Client: Here is the target, an F420H(2)-dependent reductase from Amycolatopsis: MSTREEALLDLVGTRTFATLATLRRDGTPQLSTVVYQWDGGVLHVPTTADRAKARNLRRDPRVVAHVAGENGLAYAVLDGMAELSPVSEAPGDETGREMLARFGSFDPQPVDEDRYFRRMVDEQRLIIRLNPTRVYGLAPGELPVPD

And the starting design, a 94-residue minibinder: SDAATEEFITFLKADDIDEDRLVMIVGIAIRAIKETDPNSELFKRLLKAIKTFLSRTKKVKKLMPKVDFMSLDAEELLKALDELTEKLYEASSQ

Backbone model:
Amino acid sequence: MSTREEALLDLVGTRTFATLATLRRDGTPQLSTVVYQWDGGVLHVPTTADRAKARNLRRDPRVVAHVAGENGLAYAVLDGMAELSPVSEAPGDETGREMLARFGSFDPQPVDEDRYFRRMVDEQRLIIRLNPTRVYGLAPGELPVPD
Amino acid sequence: SDAATEEFITFLKADDIDEDRLVMIVGIAIRAIKETDPNSELFKRLLKAIKTFLSRTKKVKKLMPKVDFMSLDAEELLKALDELTEKLYEASSQ
């Protein structure tokens, strides 16, 4: 992995929101703003089974994520293939526990695990895993300095 | 951090915020209000972004139809976010 690629992935590791692109049946892109966690070289995105991004990725796993830097100049793009977790179907199942571990800290109140797990089932929660095959963009500090 | 707060402000400006993220958004908003210097220009921008987002969000208007979010100060906004949290949990608790 090049030094430039390391800088781009470091940027991804410091942010929380991305633009995710999935492919509609007719091949046109569908864009959405998502919350994510970068962990173990995988971009994890929580969604629900009824969302377009989930339906698109079941049909066509090609996915792109765009992560903007602090001032909008730097950015990273991850091209990759998606894997989808199972939909949460029973309270405390593997998907629900992963949702709690990765995203439970976003809840506004201390987590009641039973209520949290039931909500995951009721919302038909799943996790998109973007496995990057290519990373590119504009790393911090790459812009030319005007004379 | 100020950088995390700036990122959240930018996120809140998106026109098509998915309702399935609303619990997470409220949680982030509460933390950002509590962690950002209340005397800073960043804090003023944060409050405006949160109030604008809540005012345009259909599910929020359904759950709290009589609240004029744009008129709220920081303490009133935190109380409204606490109330919204309880309503969101009640809506998902079936």

How does it sit?

Consultant: All structures and binding effects here are computed, not measured. The binder's first helix lies against target Phe17, with binder Glu7 forming a salt bridge to target Arg15 and hydrogen bonds to the backbone of Thr16 and Phe17. The following loop faces target Arg51, Lys53 and Arg125. The second helix covers target Phe106 and Pro108, and the fifth reaches target Arg115 and Arg119.

Client: With this as the parent sequence, how do glycine in place of Glu7 and glutamine in place of Phe8 alter the interaction?

Consultant: The predicted interaction is greatly diminished, with no reliable pose. Glycine cannot supply glutamate's polar bonds, and glutamine removes a ring that rested on target Phe17. Either could matter.

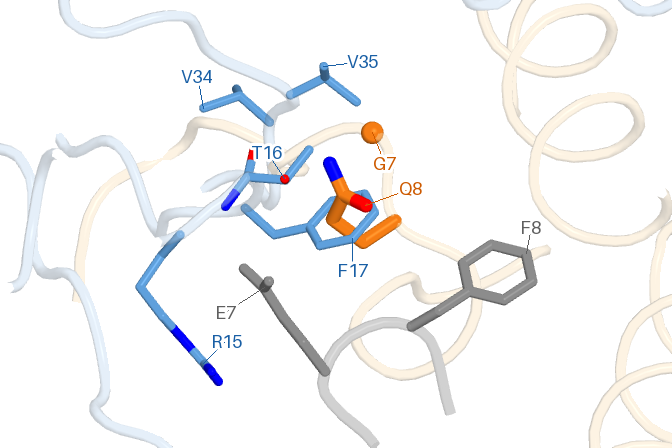
Gly7 and Gln8 overlaid on the earlier pose near target Arg15, Thr16 and Phe17, with old side chains gray, new ones orange and target residues blue. Only one of the repeated predictions is pictured each time, with dashes for its possible hydrogen bonds; the discussion ignores those that don't recur across predictions.

Client: Do tryptophan in place of Glu7 and tryptophan in place of Asp18 improve recognition?

Consultant: No, predicted recognition worsens sharply. Trp7 touches target Phe17 and Thr33 but loses glutamate's polar bonds. Trp18 leans on target Arg51, giving up salt bridges to it and Lys53. Bulk seems a poor substitute for charge.

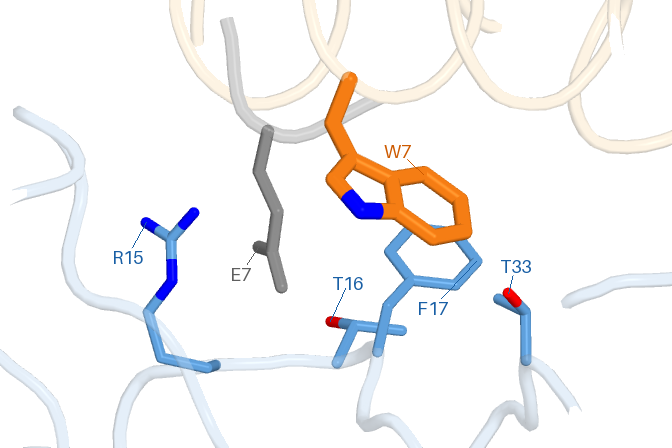
Tryptophan in place of Glu7, near target Arg15, Phe17 and Thr33.

Client: Are glycine in place of Asp15 and glutamate in place of Asp20 an upgrade?

Consultant: Yes, a predicted upgrade, and this becomes the parent sequence. Binder position 15 has no stable contact either way. The longer Glu20 trades contact with target Thr48 for Arg51 and adds a salt bridge to Arg125, keeping the backbone hydrogen bond there. That reach plausibly helps, though glycine may contribute.

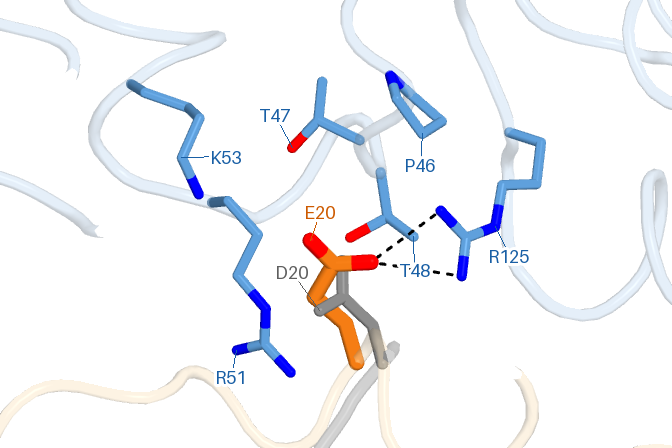
Glutamate in place of Asp20, near target Thr48, Arg51 and Arg125.

Client: Do histidine in place of Phe8 and alanine in place of Asp16 cost us anything?

Consultant: Yes, much predicted binding is lost. His8 still meets target Phe17 but is more polar, while Ala16 cannot keep aspartate's hydrogen bond to target Thr33. The second helix also sheds contacts.

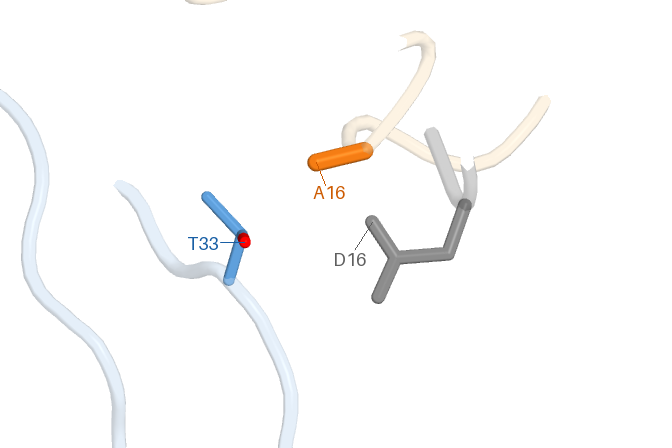
Alanine in place of Asp16 beside target Thr33, with the old binder overlaid on the new pose.

Client: What do phenylalanine in place of Met24 and phenylalanine in place of Tyr89 do to the interaction?

Consultant: The modelled interaction is diminished. Phe24 keeps methionine's contacts with target Pro46, Phe103 and Phe106 and adds Arg125, while Phe89 lacks the hydroxyl that bonded to target Asp107. Binder Arg31 loses its hold on the target backbone, perhaps because the rigid ring at 24 shifts the helix.

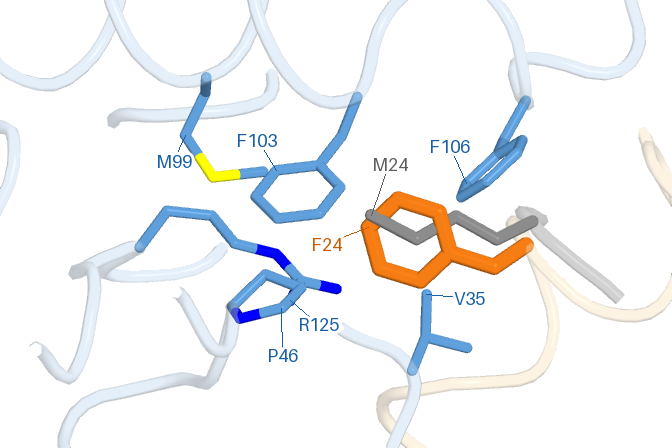
Phenylalanine in place of Met24, near target Pro46, Phe103, Phe106 and Arg125.

Client: Is recognition better with leucine in place of Glu7 and glutamine in place of Tyr89?

Consultant: No, it is predicted to be far worse, and no dependable pose emerges. Leucine cannot pair with target Arg15, and glutamine removes the ring that lay against target Arg115 and Arg119.

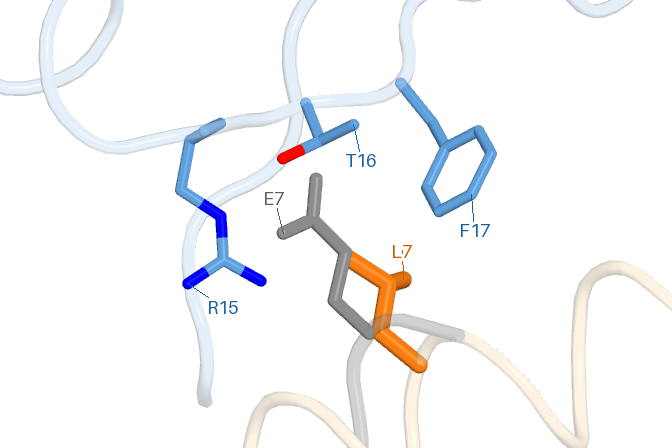
Leucine in place of Glu7, near target Arg15, Thr16 and Phe17.

Client: Would leucine in place of Ile30 and phenylalanine in place of Tyr89 be an upgrade?

Consultant: No, a predicted sidegrade, so the parent sequence stays. Leu30 sits more firmly on target Pro108. Phe89 keeps target Arg115 but again loses the Asp107 bond. That bond looks dispensable, which casts suspicion on Phe24 in the earlier step.

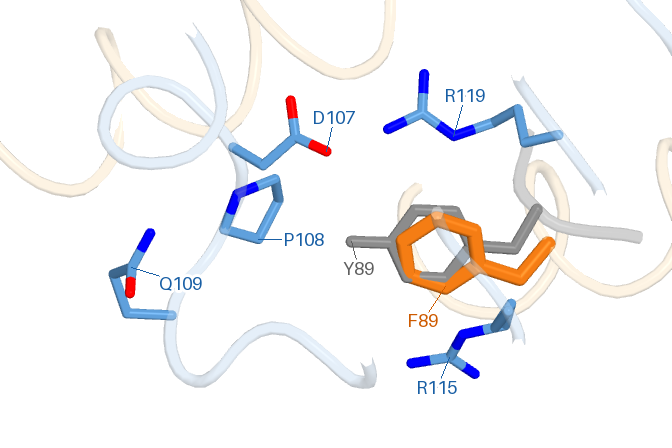
Phenylalanine in place of Tyr89, near target Asp107 and Arg115.

Client: Is there a cost to isoleucine in place of Ala3 and valine in place of Phe11?

Consultant: No cost; predicted binding holds, though neither is kept. Ile3 reaches target Glu70, which alanine only grazed. Val11 loses target Thr33 but retains Phe17, so a smaller hydrophobic group may suffice.

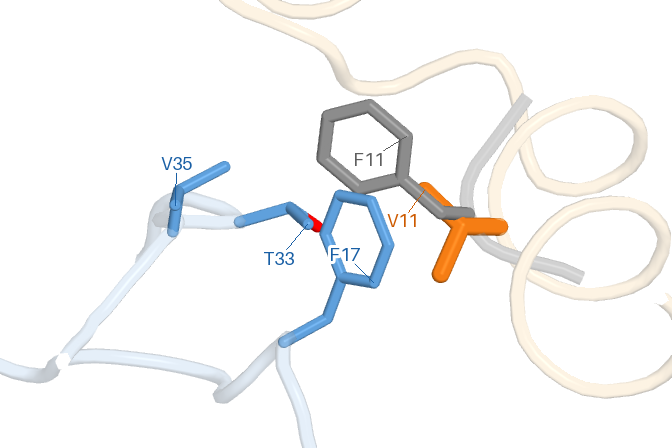
Valine in place of Phe11, near target Phe17 and Thr33.

Client: How is the interaction altered by aspartate in place of Arg21 and methionine in place of Ile28?

Consultant: It is predicted to be enhanced, and both enter the parent sequence. Arg21 bonded to the backbone of target Thr33 but sat near the similarly positive Lys53. Asp21 instead pairs with target Arg125, while binder Glu20 moves its salt bridge to target Arg51. Met28 keeps target Phe17 and Phe106 and adds a backbone-to-backbone hydrogen bond with Phe106. Better charge matching and helix seating could both contribute.

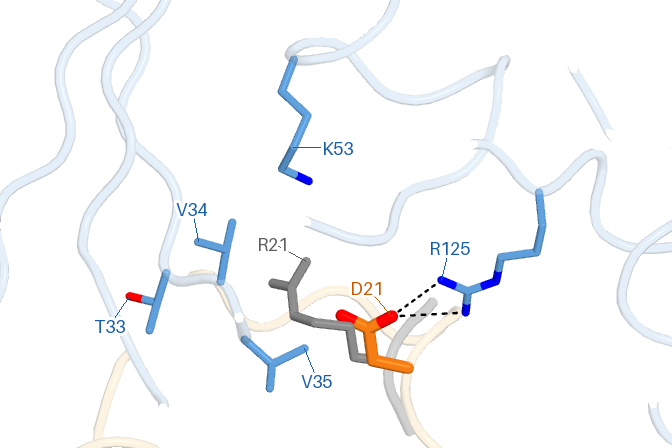
Aspartate in place of Arg21, near target Thr33, Lys53 and Arg125.

Client: Do glutamate in place of Asp2 and lysine in place of Arg31 confer improved recognition?

Consultant: No; predicted recognition is essentially unaffected, and neither is adopted. Both preserve charge, and in this parent sequence neither position holds a lasting contact.

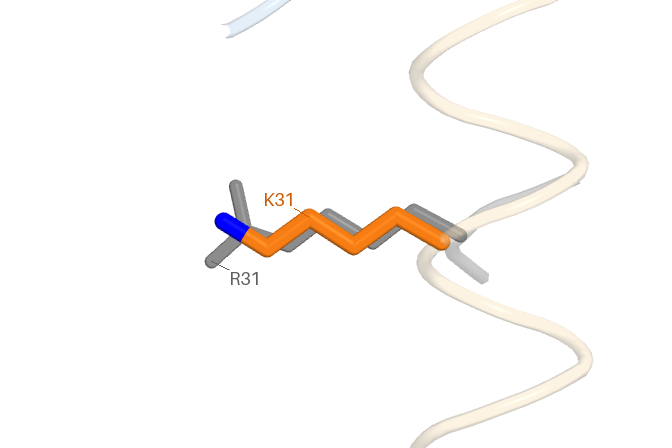
Lysine in place of Arg31, with no target residue close enough to draw.

Client: Are phenylalanine in place of Glu7 and tyrosine in place of Phe8 an upgrade?

Consultant: No, a predicted downgrade. Tyr8 still rests on target Phe17. Phe7 spreads across target Arg15, Phe17, Gly69 and Glu70, but that apparently cannot repay glutamate's lost polar bonds. Binder Met28 also loses its backbone bond.

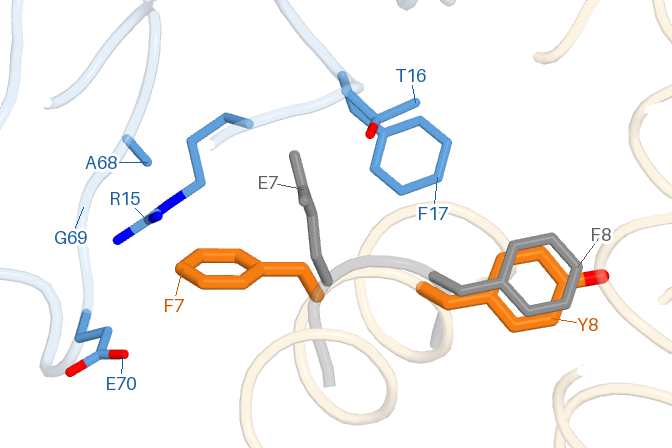
Phe7 and Tyr8 as replacements, near target Arg15, Phe17 and Glu70.

Client: Do valine in place of Thr5 and threonine in place of Asp16 cost any binding?

Consultant: No, computed binding holds, and the parent sequence stands. Binder position 5 stays off the interface. Thr16, like aspartate, touches target Ser32 and hydrogen-bonds to Thr33, suggesting that polarity matters more here than charge.

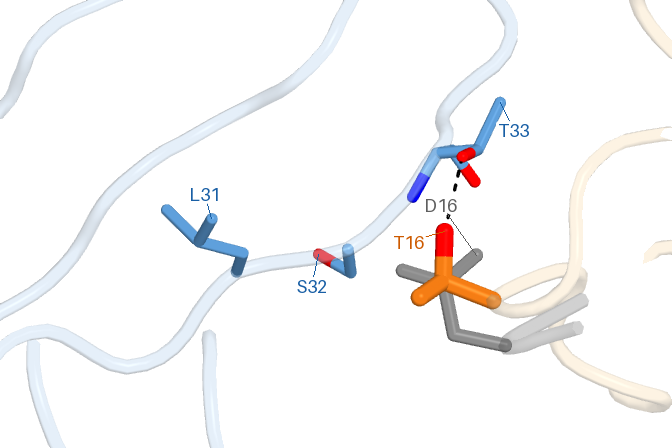
Threonine in place of Asp16, near target Ser32 and Thr33.

Client: How do aspartate in place of Glu7 and tryptophan in place of Gly27 affect the interaction?

Consultant: It is greatly diminished in the prediction. The shorter Asp7 keeps the salt bridge to target Arg15 but misses the backbone of Thr16 and Phe17. Trp27 presses on target Phe106, Asp107 and Pro108, which glycine only brushed, and binder Met28 loses its backbone bond.

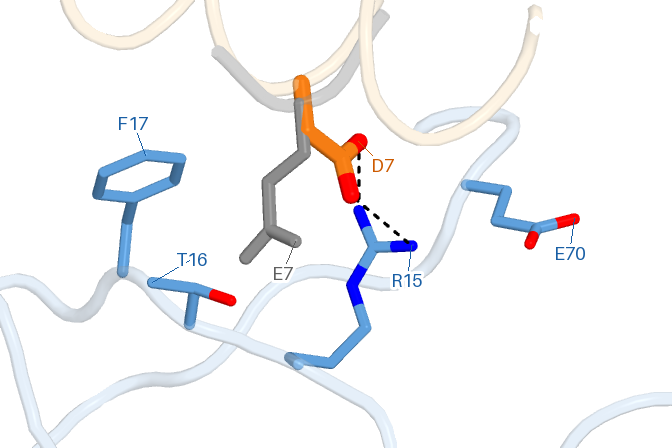
Aspartate in place of Glu7, near target Arg15, Thr16 and Phe17.

Client: Does recognition improve with aspartate in place of Ala3 and lysine in place of Thr52?

Consultant: No; it is predicted to stay about level, so neither is kept. Binder position 52 remains clear of the target. Asp3 brings a like charge near target Glu70, and binder Asp21 loses its salt bridge. The contacts don't explain why this is tolerated.

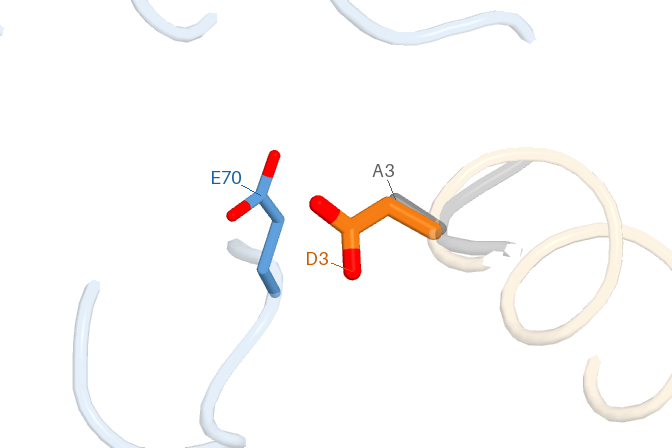
Aspartate in place of Ala3, beside target Glu70.

Client: Are proline in place of Gly27 and alanine in place of Glu86 an upgrade?

Consultant: No, a large predicted downgrade. Ala86 gives up only a faint touch on target Arg115. Pro27 meets target Phe106, Asp107 and Pro108 and may distort the helix; binder Met28's backbone bond and Asp21's salt bridge both disappear.

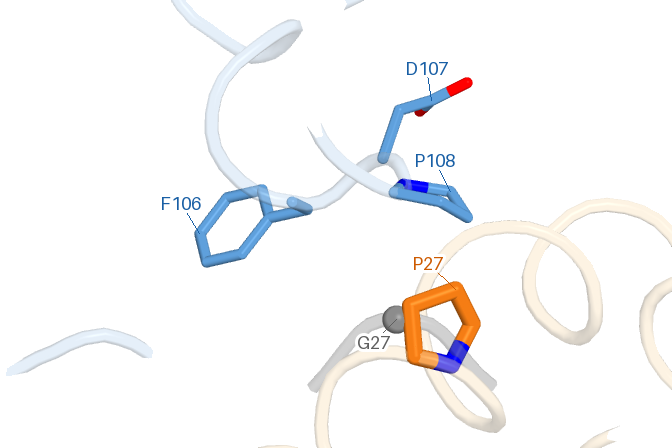
Proline in place of Gly27, near target Phe106, Asp107 and Pro108.

Client: Do glutamine in place of Ala3 and valine in place of Gly27 cost us anything?

Consultant: Yes, predicted binding is lost. Gln3, like alanine, only skims the target. Val27 meets the same loop as tryptophan and proline did, and binder Met28's backbone bond goes again. Glycine probably allows a closer approach, though each of these steps included another replacement.

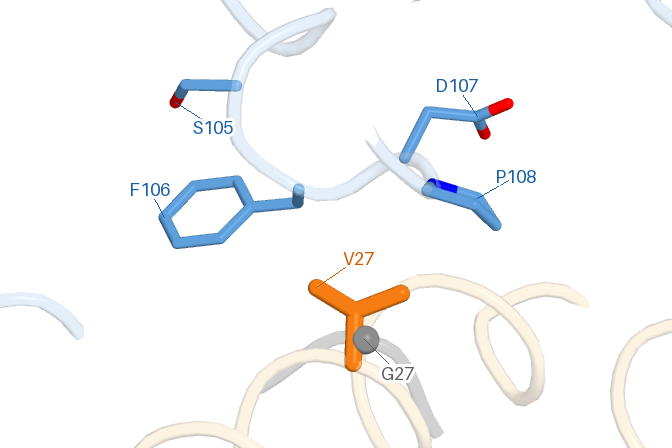
Valine in place of Gly27, near target Phe106, Asp107 and Pro108.

Client: How do leucine in place of Phe11 and proline in place of Val23 alter the interaction?

Consultant: They leave the predicted interaction about the same, and neither is kept. Leu11 holds target Phe17 but drops Thr33; Pro23 holds target Arg119 but drops Asp107. Proline may be tolerated because it sits near the helix's start.

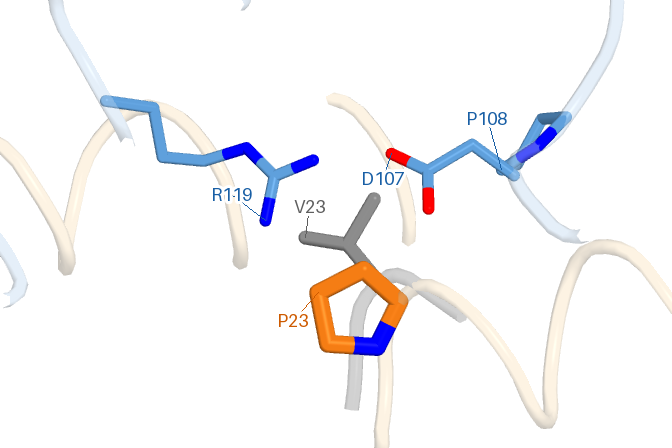
Proline in place of Val23, near target Asp107, Pro108 and Arg119.

Client: Which design is best overall?

Consultant: The one carrying Gly15, Glu20, Asp21 and Met28. Its predicted binding is far better than the start's, with a confidently modelled interface.

Its sequence: SDAATEEFITFLKAGDIDEEDLVMIVGMAIRAIKETDPNSELFKRLLKAIKTFLSRTKKVKKLMPKVDFMSLDAEELLKALDELTEKLYEASSQ

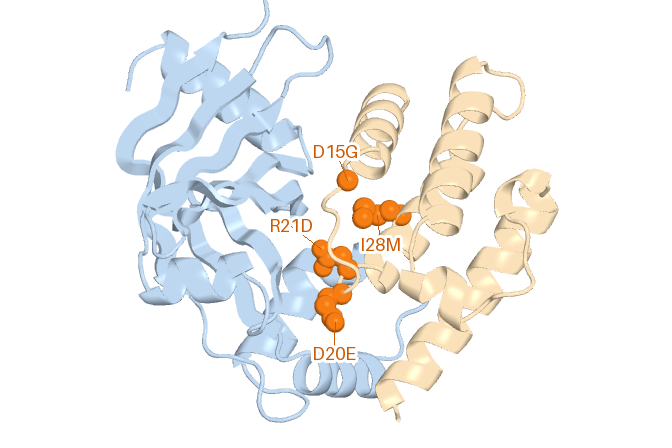
The final complex, with the target pale blue, the binder pale orange and side chains that differ from the start as orange spheres.

Client: What does this target want from a binder?

Consultant: The predictions favor glutamate at binder position 7, long enough to engage both target Arg15 and the neighboring backbone. They favor acids at 18, 20 and 21 facing target Arg51, Lys53 and Arg125, and a hydrogen-bonding side chain at 16 for target Thr33. Around target Phe17 and Phe106, they favor phenylalanine at 8, a hydrophobic residue at 11, methionines at 24 and 28, and glycine at 27. A ring at 89 suits target Arg115.

Replacements came in pairs, so individual credit is inferred. Still, the predictions argue against replacing binder Glu7, making position 8 more polar, enlarging position 27, or trading salt bridges for bulk.